# Tuning a minibinder against a PH domain of rat FARP1

The target is a pleckstrin homology (PH) domain from rat FERM, ARHGEF and pleckstrin domain-containing protein 1 (FARP1). The site is a largely hydrophobic stretch of beta strands and adjoining loops, bordered by basic side chains.

Target sequence: ENQLSGNLLRKFKNSNGWQKLWVVFTNFCLFFYKSHQDSHPLASLPLLGYSLTIPSESENIHKDYVFKLHFKSHVYYFRAESEYTFERWMEVIRSATS

Starting minibinder, 64 residues: METVAEAAFRFADFMGDDEPVAEIPFMYLNKKTGYYEAYYAKIRRKDGKRTATLKQLPLSFKAQ

Predicted starting complex, target first:
């Protein structure tokens, strides 16, 4: 119920590029994999304490289905592939950040 | 075996966090116990060197 997996695109810092990752939400954490075939995550992030928001127009993110996670001075942008998966990701991530 | 500080540096590199001072929560896999443990790292970059101050957070669970 409180688990979700799928592809998300993560924005590269200081560029217009996006990295495709296989992402798993479980145990109030995000786990990042290079692909769904990999058994070892590249990184994992506990979500407690993060804020989940949608980028403003002033951030010049010209893509649909983008959300951001921020903690103190750090901002991470993620992009879903569809409105449906975007809403699903927002729902599950919101449950871990509040 | 990777230390918690080394894992913090690797996570910062993965996320592209190169600020002079970075405050980063992350999960560490303790391979001796099989548990993920949450940590908070304050990473400082000075004169081409990195140091980390670590605090363990109250979240852990068994890796699958």
């Amino acid at each position: 119920e409180n688990q979700l997996s799928g592809n998300l695109l993560r924005k590269f810092k200081n560029s217009n590029g996006w990295q495709k990752l296989w992402v798993v939400f479980t145990n109030f954490c995000l786990f990042f994999y290079k692909s769904h075939q990999d058994s070892h995550p590249l990184a994992s992030l506990p979500l407690l304490g993060y804020s989940l928001t949608i980028p403003s127009e002033s951030e010049n993110i010209h893509k649909d289905y983008v959300f951001k996670l921020h903690f103190k001075s750090h901002v991470y942008y993620f992009r879903a592939e569809s409105e449906y998966t975007f809403e699903r990701w927002m729902e599950v991530i919101r449950s871990a950040t509040s | 075996m990777e230390t918690v500080a080394e894992a913090a540096f690797r996570f910062a590199d993965f996320m592209g966090d190169d600020e002079p001072v970075a405050e980063i929560p992350f999960m560490y896999l303790n391979k001796k116990t099989g548990y993920y443990e949450a940590y908070y790292a304050k990473i400082r970059r000075k004169d081409g060197k990195r140091t980390a101050t670590l605090k363990q957070l109250p979240l852990s669970f068994k890796a699958q």

The binder meets this site with its first helix, the following loop and several strands. All structures and outcomes here are computed, so they are predictions of binding rather than measurements. Each mutant is built on the best design so far and compared with it, and only improvements are carried forward.

## Phenylalanine 14 to tyrosine

Phe14, in the binder's helix, rests against target Leu21, Phe32, Leu42 and Ala43, and its backbone hydrogen bonds to target Arg10. The short version for this replacement: essentially no change in predicted binding.

Tyr14 hydrogen bonds to target Gln19 but gives up Arg10, Leu21 and Phe32. The polar gain may roughly offset those losses. Phe14 stays.

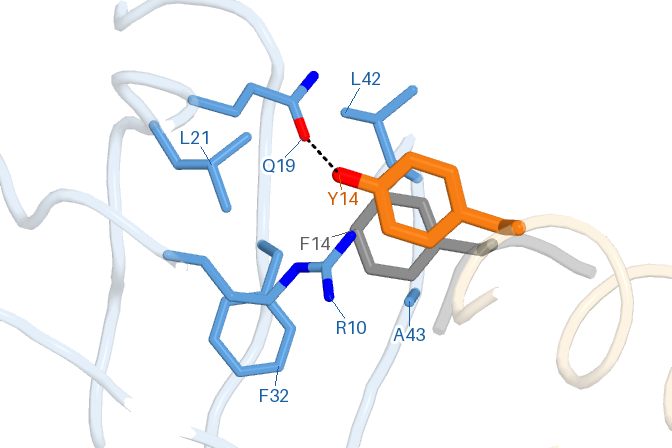
Phenylalanine 14 (gray) to tyrosine (orange), with target Arg10, Gln19, Leu21, Phe32, Leu42 and Ala43 in blue. These views use one predicted model apiece and draw its polar contacts as dashes; some don't hold up in repeat predictions, and the text doesn't count them.

## Aspartate 18 to threonine

Asp18, in the loop after the helix, forms a salt bridge with target Lys13. With threonine here, binding would be expected to improve.

Thr18 has no lasting target contact, and binder Gly16 loses its backbone hydrogen bond to Lys13, so the contacts do not explain the gain. Thr18 is carried forward.

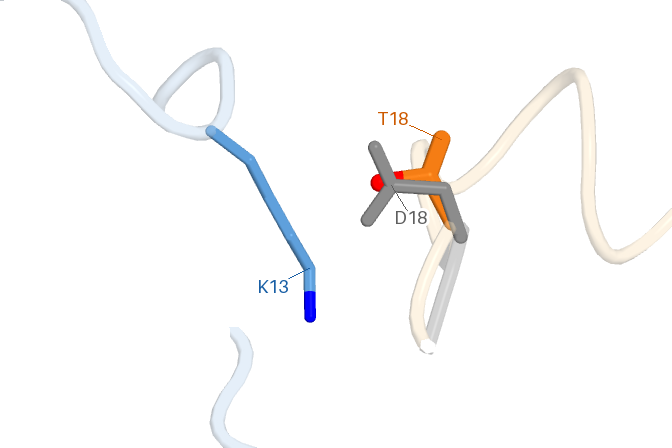
Aspartate 18 to threonine, with target Lys13.

## Phenylalanine 14 to glutamate

This puts an acid in place of the ring covering target Leu21, Phe32, Leu42 and Ala43. As long as it is included, the binder is predicted to fall far short of the best design so far.

Glu14 keeps the backbone bond to target Arg10 but lies against Leu42 alone. Unlike tyrosine, a carboxylate probably cannot cover this greasy patch, and it is costly to strip of water.

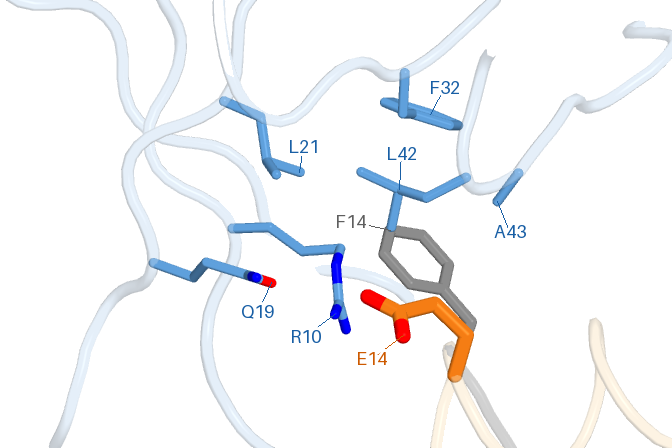
Phenylalanine 14 to glutamate, with target Arg10, Leu21, Phe32, Leu42 and Ala43.

## Phenylalanine 11 to tyrosine

Phe11, a helical turn earlier, touches target Ala43 and Leu45. The short version for tyrosine here: predicted binding is worse.

Tyr11 contacts target Leu42 and Ala43 but leaves Leu45, and binder Met27 loses its backbone-to-backbone pairing with target Ser44, though another hydrogen bond links them. The longer side chain may nudge that pairing out of line.

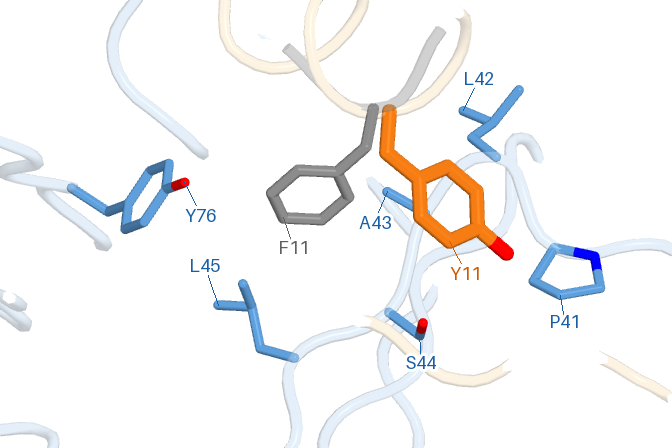
Phenylalanine 11 to tyrosine, with target Leu42, Ala43, Ser44 and Leu45.

## Aspartate 17 to valine

Loop residue Asp17 now makes a salt bridge with target Lys13 and hydrogen bonds to His74 and Tyr76. If valine took its place, binding would be predicted to improve.

Val17 touches only target His74, but binder Glu19 gains a hydrogen bond to that histidine, and Phe14 settles against target Arg10. Perhaps the aspartate's bonds did not repay the cost of shedding its water. Val17 is kept.

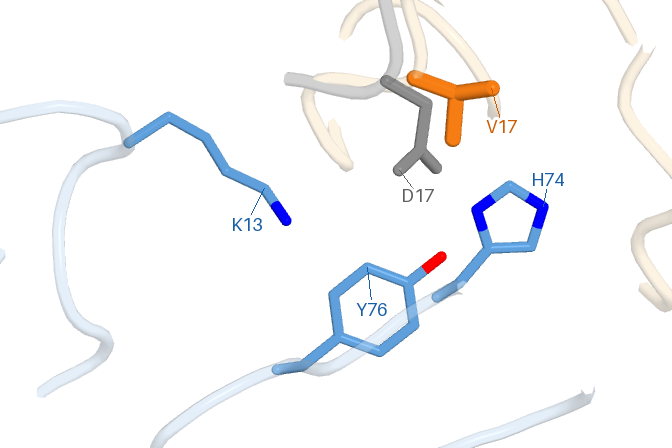
Aspartate 17 to valine, with target Lys13, His74 and Tyr76.

## Phenylalanine 14 to tyrosine, alongside Val17 and Thr18

With the loop altered, Phe14 lies against target Arg10, Phe32, Leu42 and Ala43. With tyrosine included, the binder is expected to track the best design so far closely.

Tyr14 again reaches target Gln19 while losing Arg10 and Phe32. It looks like the same even trade, and Phe14 stays.

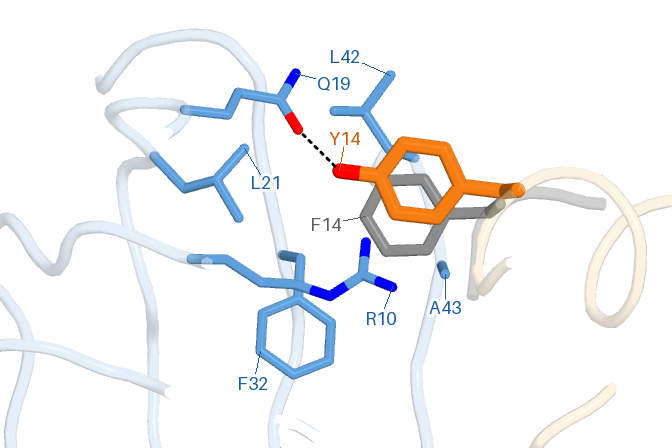
Phenylalanine 14 to tyrosine, with target Arg10, Gln19, Phe32, Leu42 and Ala43.

## Methionine 27 to leucine and phenylalanine 61 to tryptophan

Met27, in the first strand, pairs its backbone with target Ser44 and touches Cys29, Leu45 and Pro46. Phe61, in the fourth, covers target Asn27, Cys29 and Phe31. The short version for this pair: predicted binding is much worse.

Those contacts all survive, and Leu27 adds target Phe31, so they do not explain the drop. Crowding is possible, but neither replacement can be singled out.

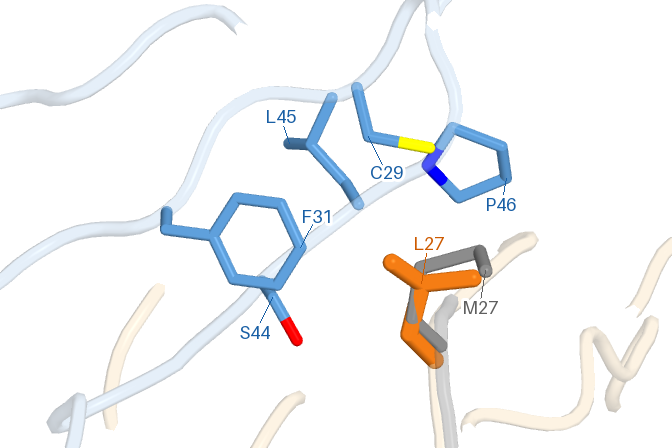
Methionine 27 to leucine, with target Cys29, Phe31, Ser44, Leu45 and Pro46.

## Valine 17 to threonine and phenylalanine 61 to isoleucine

Val17 leans on target His74, and Phe61 on target Asn27, Cys29 and Phe31. If both replacements were made, binding would be expected to suffer.

The new residues keep the same partners. A more polar position 17 or the loss of a flat ring at 61 could be responsible, but this mutant cannot separate them.

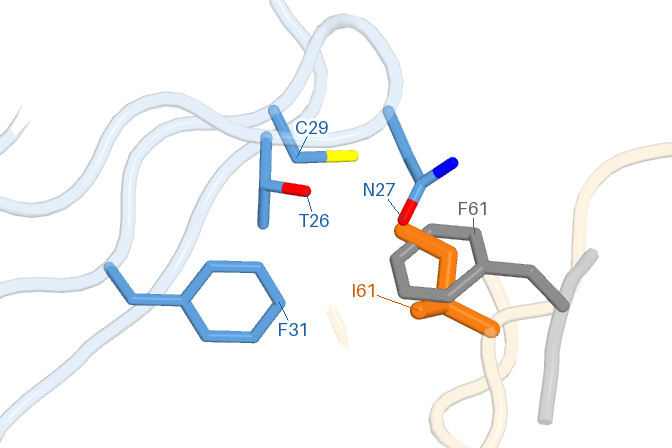
Phenylalanine 61 to isoleucine, with target Asn27, Cys29 and Phe31.

## Phenylalanine 11 to aspartate

Here a short acid replaces the ring lying on target Ala43 and Leu45. As long as it is included, predicted binding stays close to that of the best design so far.

Asp11 keeps target Ala43 and hydrogen bonds to the Ser44 backbone, while binder Met15 gains contact with target Arg10, Phe32 and Ala43. These gains may make up for the missing ring. Phe11 stays.

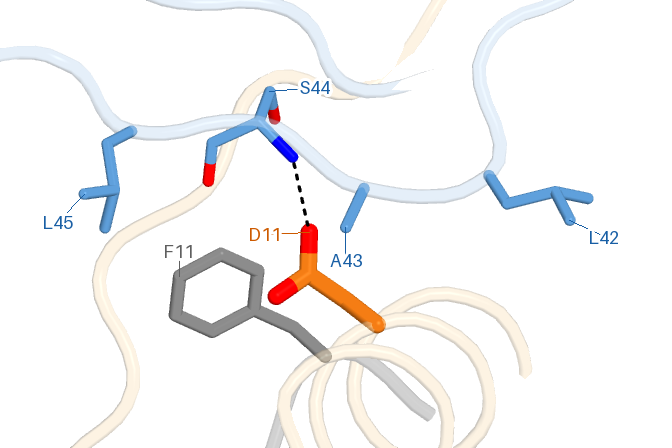
Phenylalanine 11 to aspartate, with target Ala43, Ser44 and Leu45.

## Glutamate 23 to aspartate and leucine 59 to proline

Glu23, in the first strand, has a salt bridge to target Lys72 and a backbone hydrogen bond to His74. Leu59, in the fourth, only grazes target Asn27, Cys29 and Pro46. The short version: binding is predicted to be much weaker.

Asp23 keeps the salt bridge but loses the His74 bond, and Pro59 makes no steady contact. Proline lacks a backbone NH and may distort the strand, although its effect is not isolated.

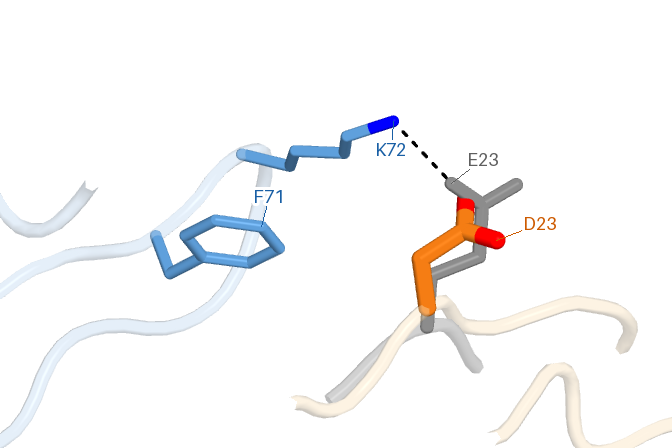
Glutamate 23 to aspartate, with target Phe71 and Lys72.

## Glutamate 23 to aspartate and proline 25 to glutamine

Glu23 engages target Lys72 and His74, while Pro25, on the same strand, sits against target Pro46, Tyr50 and Phe71. With both replaced, binding would be expected to improve.

Gln25 keeps proline's partners and adds hydrogen bonds to the backbone of target Pro46 and Leu48. Asp23 lies against target Phe71 and Lys72 without a salt bridge. Satisfying exposed backbone groups plausibly helps, but the gain belongs to the pair, and both are carried forward.

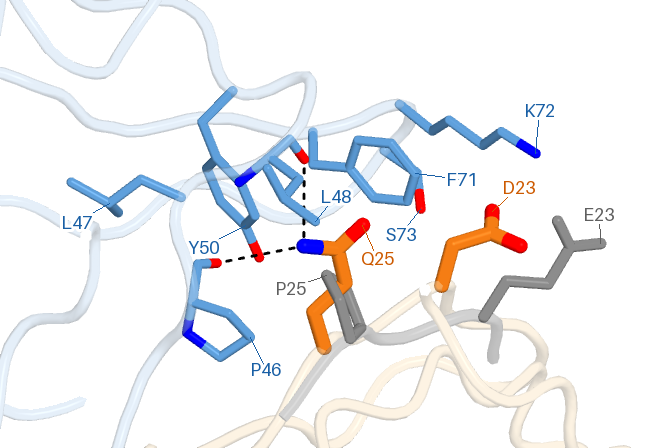
Proline 25 to glutamine and glutamate 23 to aspartate, with target Pro46, Leu48, Tyr50, Phe71 and Lys72.

## Glycine 16 to glutamine

Gly16, just past the helix, only brushes target Lys13 and His74. With glutamine included, the binder is predicted to run about level with the best design so far.

Gln16 touches target Phe12 and Lys13 and hydrogen bonds to the latter's backbone, but binder Met15 loses its bond to target Arg10. The changes may cancel, and Gly16 stays.

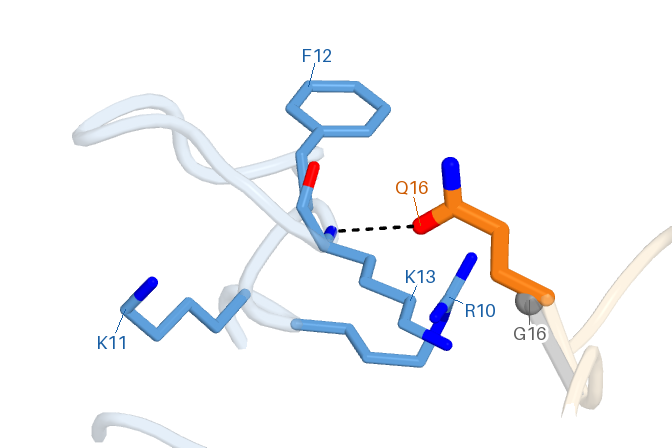
Glycine 16 to glutamine, with target Arg10, Phe12 and Lys13.

## Phenylalanine 11 to isoleucine and tyrosine 40 to glutamate

Phe11 now reaches target Ala43, Leu45 and Tyr76, and Tyr40, in the second strand, meets target Phe71. The short version for these two: predicted binding is far worse.

Ile11 retains only Ala43. Glu40 still touches Phe71 and gains a salt bridge with target Lys72. That bridge apparently cannot make up for removing two rings, though which matters more is unresolved.

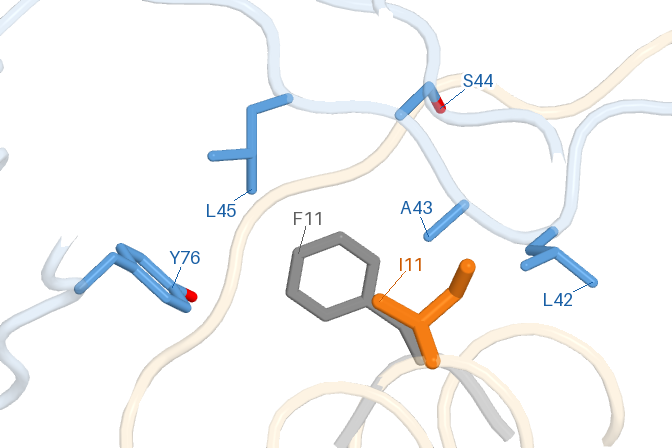
Phenylalanine 11 to isoleucine, with target Ala43, Leu45 and Tyr76.

## Alanine 22 to threonine and glutamine 25 to tryptophan

In the first strand, Ala22 has no stable target partner, while Gln25 bonds to the backbone of target Pro46 and Leu48. If both were replaced, predicted binding would be severely compromised.

Thr22 just skims target His74. Trp25 touches target Pro46 and Phe71 but loses Tyr50 and the backbone bonds. Losing the amide is a plausible cause, though Thr22 may contribute.

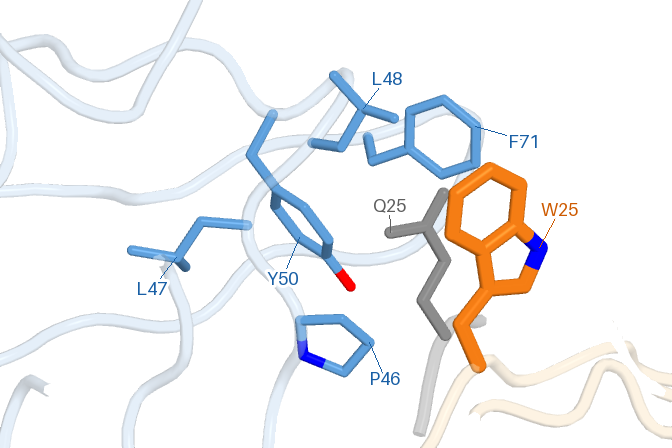
Glutamine 25 to tryptophan, with target Pro46, Leu48, Tyr50 and Phe71.

## Valine 17 to glutamine and tyrosine 36 to methionine

Val17 touches target His74, and Tyr36, in the second strand, rests on target Phe31. As long as both replacements are included, the binder is expected to trail the best design so far by a wide margin.

Gln17 hydrogen bonds to His74 while binder Glu19 stops doing so, and Met36 still meets Phe31. Competition for the histidine or lost aromatic packing could each be at work.

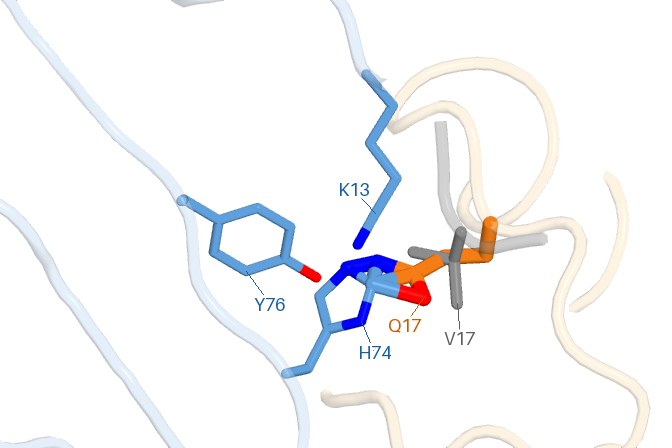
Valine 17 to glutamine, with target Lys13, His74 and Tyr76.

## Aspartate 23 to asparagine

Asp23 sits against target Phe71 and Lys72, and asparagine offers a similar shape without the charge. The short version: binding is predicted to be far worse.

This mutant cannot be placed reliably on the target, so its contacts are unknown. A negative charge near Lys72 may matter even without a direct salt bridge.

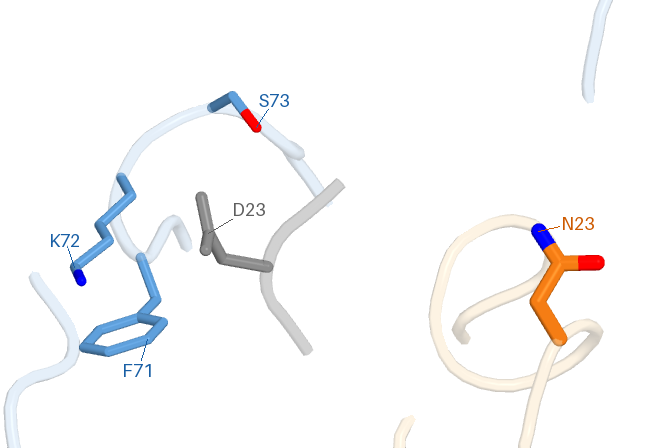
Aspartate 23 to asparagine, overlaid on the earlier design's pose, with target Phe71, Lys72 and Ser73.

## Aspartate 23 to glutamate

This restores the original, longer acid where Asp23 meets target Phe71 and Lys72, leaving Gln25 in place. If it were made, binding would be expected to suffer greatly.

Glu23 touches Lys72 but not Phe71, and binder Phe11 and Leu57 lose target Tyr76 and Leu48, respectively. With Gln25 present, position 23 seems to need short reach as well as charge.

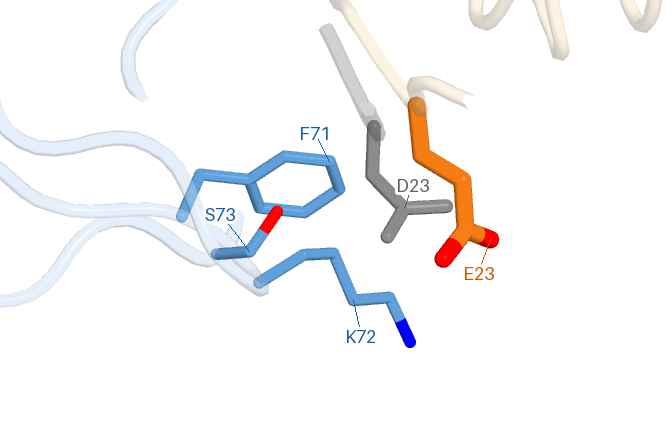
Aspartate 23 to glutamate, with target Phe71, Lys72 and Ser73.

## The resulting design

The best design overall combines aspartate 17 to valine, aspartate 18 to threonine, glutamate 23 to aspartate and proline 25 to glutamine. It is predicted to bind far better than the starting design, with a confidently modelled interface.

Final sequence: METVAEAAFRFADFMGVTEPVADIQFMYLNKKTGYYEAYYAKIRRKDGKRTATLKQLPLSFKAQ

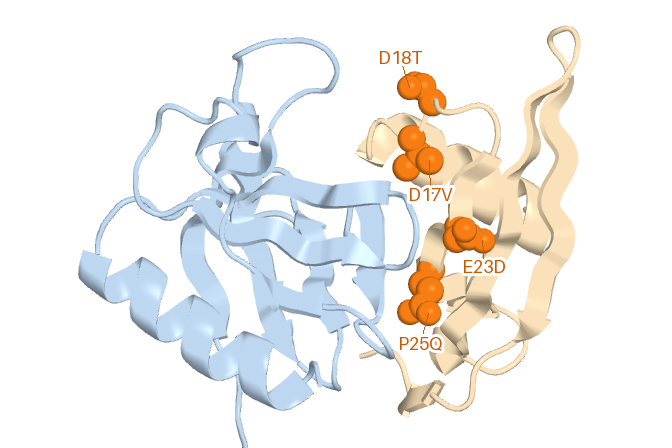
The final complex, with the target pale blue, the binder pale orange and the changed side chains as orange spheres.

## What this target wants from a binder

Along the binder's first strand, the predictions favor a short acid at 23 beside target Phe71 and Lys72, together with a glutamine at 25 that bonds to the target backbone at Pro46 and Leu48. Binder Met27 adds backbone pairing with target Ser44.

On the helix, they favor an aromatic ring at 14 over target Leu42 and Ala43. Position 11 accepts phenylalanine or aspartate more readily than tyrosine. In the loop, valine at 17 and threonine at 18 are preferred to aspartates, despite the nearby target Lys13. Binder Tyr36 and Phe61 cover target Phe31, and Tyr40 covers target Phe71. Keeping these rings is prudent, though each was changed only alongside another residue.

The predictions argue against glutamate at 14, and against neutralizing or lengthening Asp23 next to Gln25. Paired replacements also cast suspicion on a bulky ring at 25, proline at 59, and leucine at 27 with tryptophan at 61. An added hydrogen bond or salt bridge does not by itself promise better predicted binding, so check what it displaces.